The target is a hemerythrin-like domain-containing protein from Pseudomonadota.

Target sequence: MLAACHERVERMLALQAKLQQYLLDKGCDEPARQAARDVMRYFDLAAPLHHQDEELHVFPPLLAGPDAALRELAGRLAQDHRQMEVAWIEARRTLQAIADSLDSGWTPLTPEQTAALDEFAALYRRHLDDENNSAYPAAQATLLPEAVQAMSEDMMQRRGVAPKTQEPQAGAVLKAKYAP

Starting antibody Fv, numbered sequentially along each chain: VH: EVQLQESGPSLVKPSQTLSLTCSVTGDSITGGWWSWIRKFPGNKLEYMGYINYTGVTLYHPSLKSRISITRDTSKNQHYLQLSSVTTEDTATYYCANLPLPYWGEGTLVTVSA VL: DIVLTQSPATLSVTPGDSVSLSCRASQSIFNMLHWYQQKSHESPRLLIKYANTLESGIPSRFSGSGSGTDFTLSINSVETEDFGMYFCQQSILVFYTFGGGTKLEIK

Predicted complex (target, then binder):
């Protein structure tokens, strides 16, 4: 469930990288503007909800647990979220400028604009590696079935997906809207 | 420089909805994270929730059924609504940006029959 | 929730004294602890961020120390404008929590 969200983040970061190359090769046209909007839509809505999932359900048991290395990791990952939020604000400004541009008079991204996109992507990739390889396996080993159920229900509620009367399904959470 | 100012009624009757406005100057609310905090008599502070620059909200579980935080980006304002108030909701209400370096001056709201 | 316990509740001093205020967390919050001053009828004012980093514009007589669960705000040679409330706040996890405060008052 949470790992499937990471795969989506990777695909959207790949779309951002393709957009950067596309702008160099083709300039800014409607496909480029649409790619910028798609990246913004994903990171505006799905990414903040994903950070909430981790701060509500994944990091707390690690921070409260007995393993000092896992406590340190969870502390760094929580701090990363603050940095990633700031980095997204800057990256988003560049993506918004692309989405608002006209075909005529396009100029290449400035070094500052390129850096904002690159820094955002780099922060995310390192952060995801630590979560996938260490934090998620450790949290999964410590969470009781009731906590997993409560997590699933909370994730659906915050995304505006009504809880179902039958057993939760991973597919239902993955189908939660990422665009309004 | 970012400045925040709370406004709204200073007296609300039990069972009504408390409604407050935070006006932000010096930055766009589309560029930050904006929260509500309240200070009870006796100086206890409670973090109520936030709305981020993309409109995603998070509410403290103890308030979840009663709280709503919304925004109007054209007015550079965000709003708190707290429904079904009781005298225990009497507090000074603050708006603030995250990670909380800038706070409003606060507005006292008294809930009394 | 992460509980922050501040002590003492009230500290009475003479201008020129040096003082220390304590904040203890119920679990490790690493360096994710911030200190505020609030005078009557004013907005809270950030003094120290991340346990020991002085906020821009804050006098150097303020300093912070500690990590993990035990944190200290120190004021070297208290001045008359320093009297008021001081509270700590953690930011390691949503929902942020606050200490109960220490009132610094004139003796």
């Amino acid at each position: 469930m949470l790992a499937a969200c990471h795969e989506r983040v990777e695909r959207m970061l790949a779309l951002q990288a393709k957009l950067q190359q596309y702008l160099l090769d083709k300039g800014c046209d409607e496909p480029a503007r649409q790619a910028a909007r798609d990246v913004m839509r994903y990171f505006d809505l799905a990414a903040p909800l994903h950070h909430q999932d981790e701060e509500l359900h994944v990091f707390p048991p690690l921070l409260a647990g007995p393993d000092a290395a896992l406590r340190e990791l969870a502390g760094r990952l929580a701090q990363d979220h603050r940095q990633m939020e700031v980095a997204w604000i800057e990256a988003r400004r560049t993506l918004q400028a692309i989405a608002d541009s006209l075909d005529s008079g396009w100029t290449p991204l400035t070094p500052e604009q390129t850096a904002a996109l690159d820094e955002f992507a780099a922060l995310y990739r390192r952060h995801l590696d630590d979560e996938n390889n260490s934090a998620y396996p450790a949290a999964q080993a410590t969470l009781l079935p009731e906590a997993v159920q409560a997590m699933s229900e909370d994730m659906m509620q915050r995304r505006g997906v009504a809880p179902k009367t039958q057993e939760p399904q991973a597919g239902a959470v993955l189908k939660a809207k990422y665009a309004p | 420089e970012v400045q925040l100012q709370e406004s709204g009624p200073s007296l609300v009757k039990p069972s009504q909805t408390l409604s407050l406005t935070c006006s932000v100057t010096g930055d766009s609310i589309t560029g930050g994270w904006w929260s509500w905090i309240r200070k009870f008599p006796g100086n206890k502070l409670e973090y109520m929730g936030y709305i981020n620059y993309t409109g995603v909200t998070l509410y403290h579980p103890s308030l979840k059924s009663r709280i709503s935080i919304t925004r109007d980006t054209s007015k550079n304002q965000h709003y708190l609504q707290l429904s079904s108030v009781t005298t225990e909701d009497t507090a000074t209400y603050y708006c603030a940006n995250l990670p909380l370096p800038y706070w409003g001056e606060g507005t006292l709201v008294t809930v009394s029959a | 929730d992460i509980v922050l316990t501040q002590s003492p509740a009230t500290l009475s001093v003479t201008p020129g004294d040096s003082v220390s205020l304590s904040c203890r967390a119920s679990q490790s919050i690493f360096n994710m602890l911030h200190w505020y001053q609030q005078k009557s009828h004013e907005s809270p004012r950030l003094l120290i961020k991340y346990a020991n980093t002085l906020e821009s514009g804050i006098p150097s007589r303020f300093s912070g120390s500690g990590s993990g669960t035990d944190f200290t705000l120190s004021i070297n040679s208290v001045e008359t404008e320093d009297f008021g409330m001081y509270f700590c706040q953690q930011s390691i996890l949503v929902f942020y929590t606050f200490g109960g405060g220490t009132k610094l008052e004139i003796k």

Every structure and binding effect described here is computed, not measured.

## Heavy 58

Q: Heavy Leu58, in CDR-H2, rests against target Gln52. What does changing leucine 58 to histidine do?

A: Predicted binding is sharply reduced, and the mutant has no reliable pose. A polar ring may fit this spot less well than leucine.

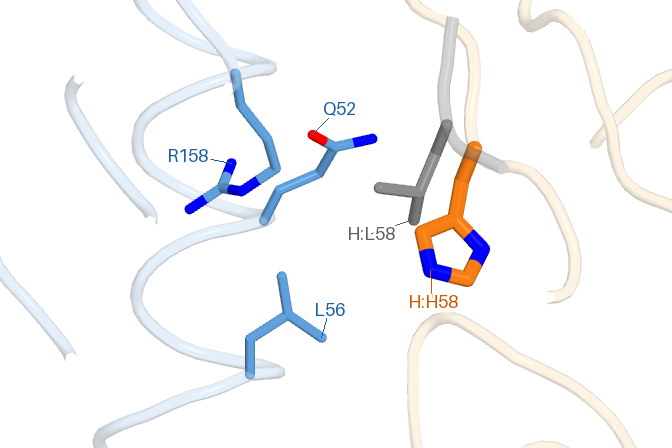
Heavy leucine 58 to histidine near target Gln52 and Leu56, with the old side chain gray, the new one orange and target residues blue. The close-ups each come from a single predicted structure, whose polar contacts are dashed; a bond that most other predictions lack is treated as absent in the text.

## Heavy 54 and light 94

Q: Heavy Thr54 hydrogen-bonds to target Asp44's backbone, and light Val94 contacts target Glu55. What about threonine 54 to tyrosine with valine 94 to lysine?

A: Predicted binding is essentially unchanged, so the parent stays. Tyr54 loses the hydrogen bond but lies against target Asp44 and Leu45. Lys94 forms a salt bridge with target Glu85, yet approaches the like-charged target Arg82. Gains and losses may cancel.

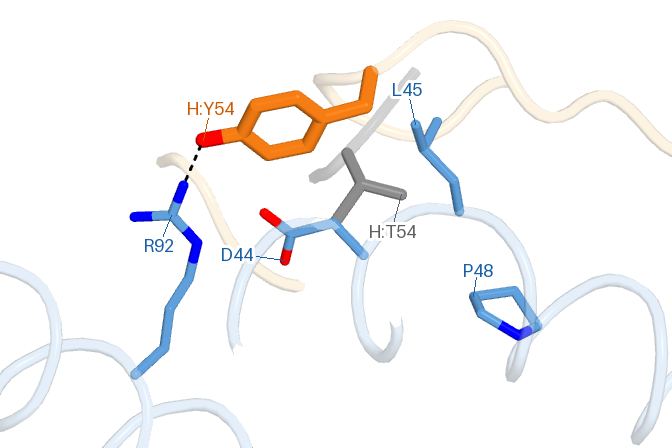
Heavy threonine 54 to tyrosine near target Asp44 and Leu45.

## Light 32 and 93

Q: Light Met32 contacts target Gln79, and light Leu93 meets target Glu55, Pro60 and Leu63. How does methionine 32 to threonine fare with leucine 93 to tyrosine?

A: The pair is predicted to be strongly deleterious, leaving no dependable pose. Threonine may be too short, or tyrosine too bulky.

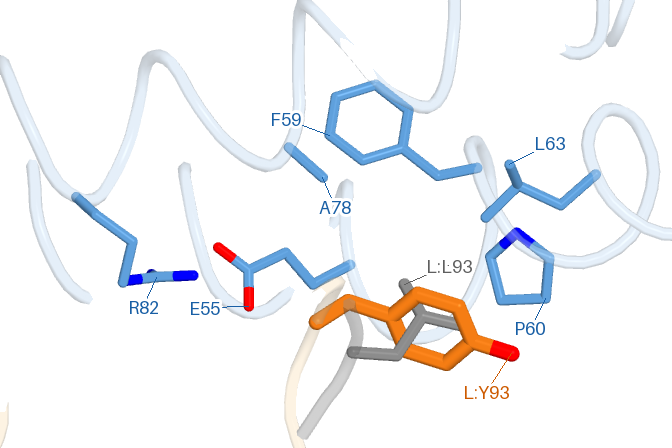
Light leucine 93 to tyrosine near target Glu55, Pro60 and Leu63.

## Light 27 and 94

Q: Light Gln27 grazes target Leu63 and Ala64, while light Val94 contacts target Glu55. What follows from glutamine 27 to aspartate plus valine 94 to isoleucine?

A: This mutant badly underperforms in silico, and its placement is uncertain. Charge beside nonpolar residues or extra branched bulk could be responsible.

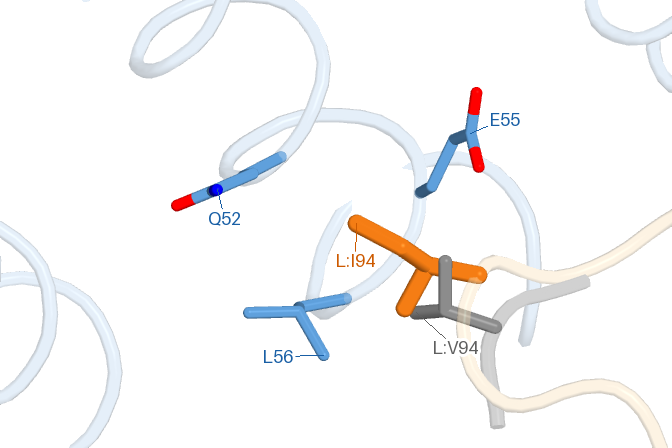
Light valine 94 to isoleucine near target Glu55 and Leu56.

## Heavy 52 and 56

Q: Heavy Asn52 brushes target Pro48, and heavy Val56 sits against target Leu45, Pro48 and Leu49. What about asparagine 52 to leucine with valine 56 to tryptophan?

A: Together they are expected to hurt. Leu52 contacts target Pro48, while Trp56 leaves it, keeps both leucines and reaches target Ala162 and Pro163. The large ring may fit this hydrophobic patch less snugly.

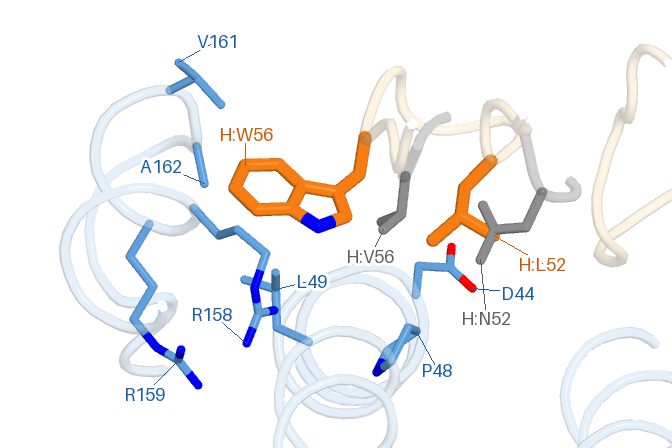
Heavy valine 56 to tryptophan and asparagine 52 to leucine near target Pro48, Leu49 and Ala162.

## Heavy 53

Q: Heavy Tyr53 lies against target Trp88 and hydrogen-bonds to it. What is the effect of tyrosine 53 to lysine?

A: It is predicted to be neutral, and the parent is kept. Lys53 makes no lasting contact, suggesting that the Trp88 interaction is dispensable.

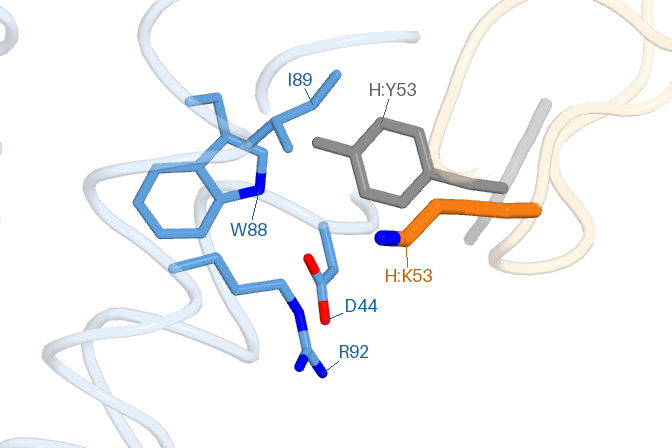
Heavy tyrosine 53 to lysine near target Trp88 and Arg92.

## Heavy 58 and light 96

Q: Heavy Leu58 contacts target Gln52, and light Tyr96 skims target Arg82. What happens with leucine 58 to serine and tyrosine 96 to phenylalanine?

A: They are predicted to diminish binding greatly, and no trustworthy pose emerges. Losing leucine's nonpolar surface is a plausible cause, though the missing tyrosine hydroxyl could also matter.

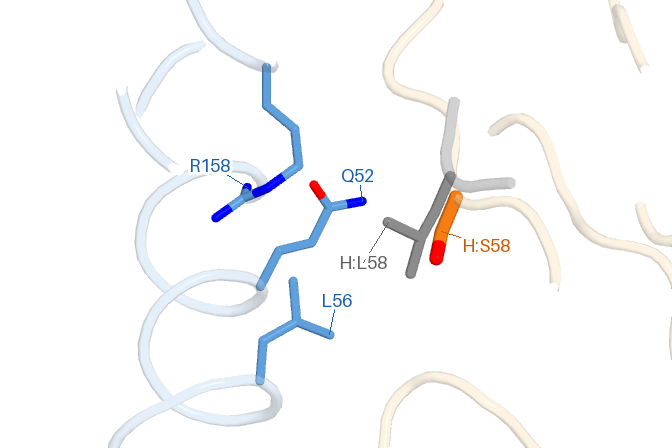
Heavy leucine 58 to serine near target Gln52 and Leu56.

## Heavy 56

Q: Heavy Val56 nestles against target Leu45, Pro48 and Leu49. How does valine 56 to tyrosine fare alone?

A: It is expected to hurt severely, with no settled pose. Together with the tryptophan mutant, this suggests the patch prefers a compact side chain to an aromatic one.

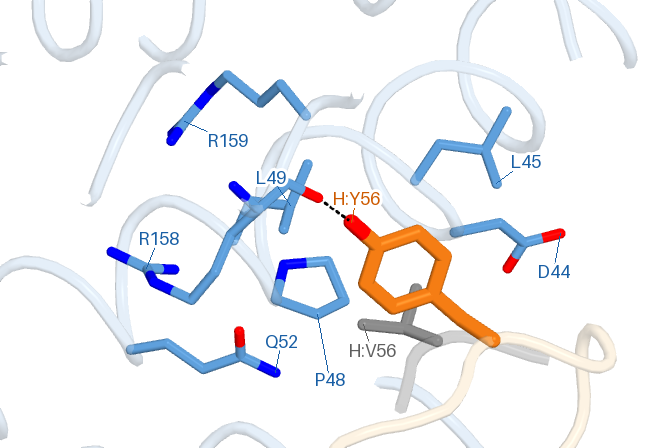
Heavy valine 56 to tyrosine near target Leu45, Pro48 and Leu49.

## Heavy 58 and light 30

Q: Heavy Leu58 meets target Gln52, and light Phe30 covers target Leu63, Arg71, Glu72 and Gly75. What about leucine 58 to glycine with phenylalanine 30 to methionine?

A: Predicted binding is much reduced, and the pose is unreliable. Glycine removes a side chain and methionine gives up a flat ring, so either could weaken packing.

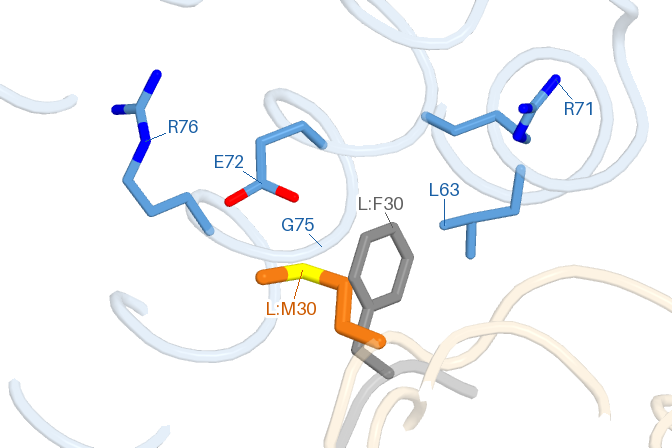
Light phenylalanine 30 to methionine near target Leu63, Arg71, Glu72 and Gly75.

## Heavy 50 and light 31

Q: Heavy Tyr50 hydrogen-bonds to target Gln52, while light Asn31 has no consistent contact. What comes of tyrosine 50 to phenylalanine plus asparagine 31 to arginine?

A: The mutant falls far below the parent in silico, without a credible pose. Phenylalanine lacks the hydrogen-bonding hydroxyl, a likely cost, but the arginine may share the blame.

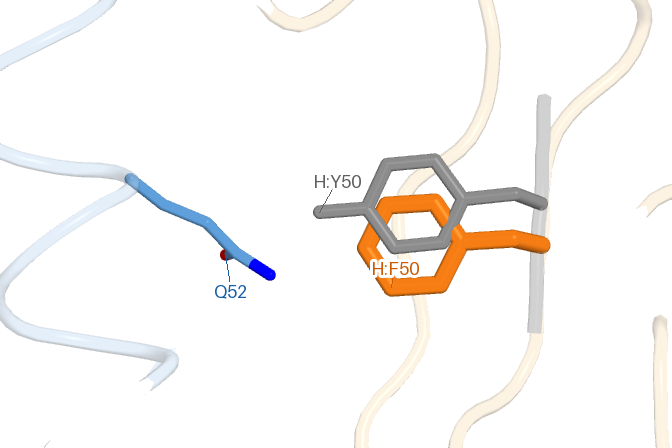
Heavy tyrosine 50 to phenylalanine near target Gln52.

## Heavy 52

Q: Heavy Asn52 only brushes target Pro48. What does asparagine 52 to alanine do?

A: This substitution is predicted to be highly deleterious, and no firm pose is found. So faint a contact does not explain the loss; a polar side chain here may support the loop's shape.

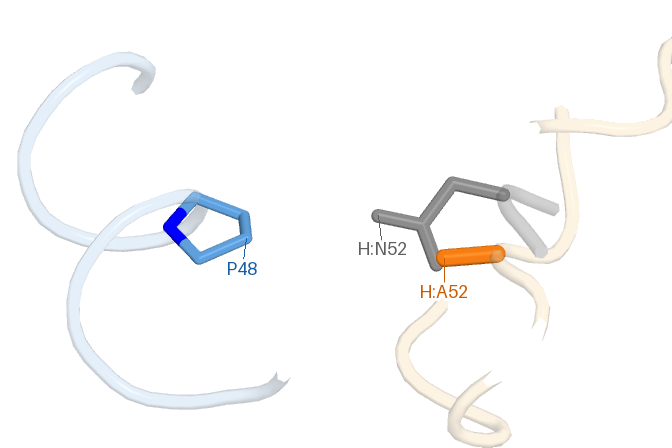
Heavy asparagine 52 to alanine near target Pro48.

## Light 27 and 91

Q: Light Gln27 grazes target Leu63 and Ala64, and light Ser91 grazes target Arg82. How does glutamine 27 to methionine fare with serine 91 to glutamine?

A: Predicted binding stays about level, so neither is kept. Met27 settles against target Leu63, Gln91 remains marginal, and light Phe30 loses target Arg71. These small changes may offset one another.

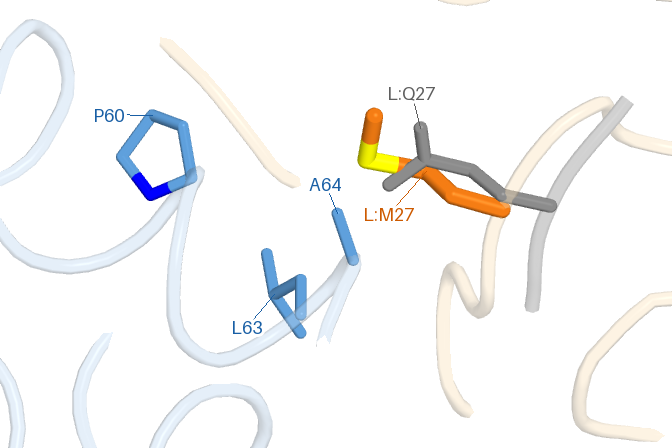
Light glutamine 27 to methionine near target Leu63 and Ala64.

## Heavy 50 and 58

Q: Heavy Tyr50 hydrogen-bonds to target Gln52, which heavy Leu58 also contacts. What about tyrosine 50 to threonine with leucine 58 to valine?

A: The pair is predicted to diminish binding substantially. Val58 still meets target Gln52, but Thr50 loses contact, probably because it is too short. Both mutants lacking this tyrosine fare poorly, though neither isolates it.

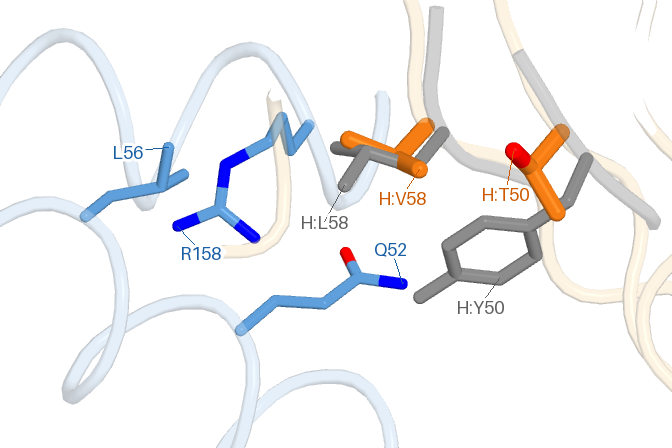
Heavy leucine 58 to valine and tyrosine 50 to threonine near target Gln52 and Leu56.

## Heavy 52 and light 95

Q: Heavy Asn52 brushes target Pro48, and light Phe95 leans on target Leu56. What happens with asparagine 52 to threonine and phenylalanine 95 to leucine?

A: Predicted binding is improved, and this mutant becomes the parent. Thr52 has no stable contact and Leu95 only skims target Leu56, so contacts do not explain the gain. Threonine, unlike alanine or leucine, keeps position 52 polar, but either substitution could be responsible.

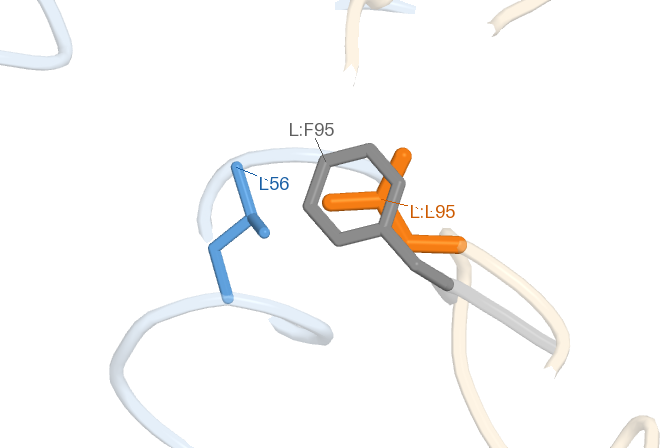
Light phenylalanine 95 to leucine near target Leu56.

## Heavy 99 and light 91

Q: Heavy Pro99, in CDR-H3, makes no lasting contact, and light Ser91, in CDR-L3, grazes target Arg82. What about proline 99 to asparagine with serine 91 to aspartate?

A: The pair is predicted to boost binding, and both carry forward. Asn99 hydrogen-bonds to target Glu85, while Asp91 lies against target Arg82 and forms a backbone hydrogen bond with it. Heavy Asp27 also gains a salt bridge to target Arg93. Polar partners probably suit this charged surface, though the two contributions cannot be separated.

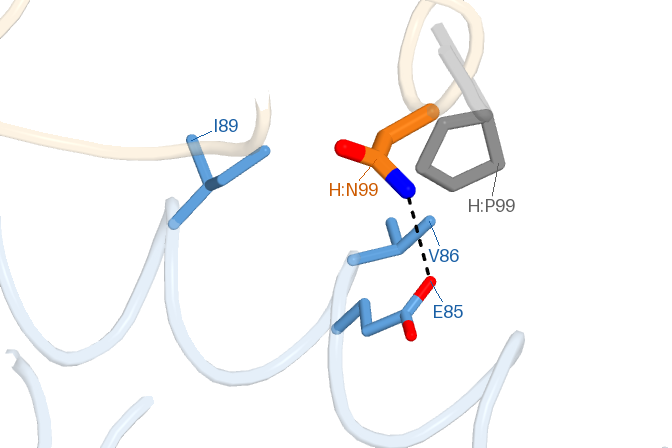
Heavy proline 99 to asparagine near target Glu85, Val86 and Ile89, with the old binder laid onto the new pose.

## Heavy 54

Q: Heavy Thr54 now contacts target Asp44 and Leu45, hydrogen-bonding to the Asp44 backbone. What does threonine 54 to glycine do?

A: It outperforms the parent in silico and is kept. Gly54 scarcely reaches either residue, but heavy Ile29 gains target Ile89, heavy Tyr53 gains target Arg92, and light Tyr96 hydrogen-bonds to target Arg82. Glycine may let the loop relax and the antibody seat better. As the tyrosine mutant hinted, threonine's hydrogen bond seems expendable.

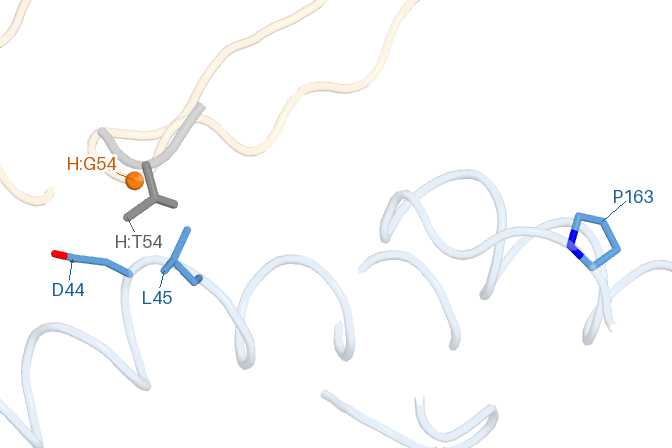
Heavy threonine 54 to glycine near target Asp44 and Leu45.

## The resulting design

The best design carries heavy Thr52, Gly54 and Asn99 with light Asp91 and Leu95. Its predicted binding is far better than the start's, with a confidently modelled interface.

Final sequence: VH: EVQLQESGPSLVKPSQTLSLTCSVTGDSITGGWWSWIRKFPGNKLEYMGYITYGGVTLYHPSLKSRISITRDTSKNQHYLQLSSVTTEDTATYYCANLNLPYWGEGTLVTVSA VL: DIVLTQSPATLSVTPGDSVSLSCRASQSIFNMLHWYQQKSHESPRLLIKYANTLESGIPSRFSGSGSGTDFTLSINSVETEDFGMYFCQQDILVLYTFGGGTKLEIK

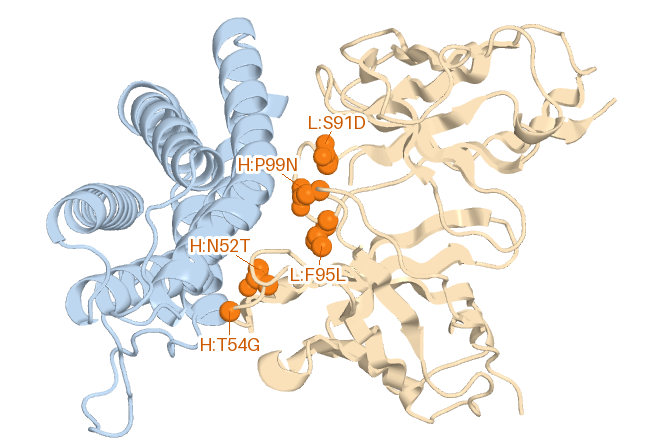
The final complex, with the target pale blue, the binder pale orange and side chains that differ from the start as orange spheres.

## What this target wants

The predictions favor compact hydrophobic packing in CDR-H2: heavy Val56 on target Leu45, Pro48 and Leu49, and heavy Leu58 on target Gln52 and Leu56. Heavy Tyr50 supplies a hydrogen bond to target Gln52. Nearby, they favor a small polar residue at heavy 52 and glycine at heavy 54.

On the target's charged helical surface, they favor polar partners: heavy Asn99 for Glu85, light Asp91 and Tyr96 for Arg82, and heavy Asp27 for Arg93. Light Phe30, Met32 and Leu93 add packing and appear worth keeping, although each was changed only in a pair.

The predictions argue against aromatics at heavy 56, alanine at heavy 52, and replacing heavy Leu58 or, less certainly, heavy Tyr50. They also caution against judging a substitution by its own contacts, since a smaller residue can accompany a better fit elsewhere.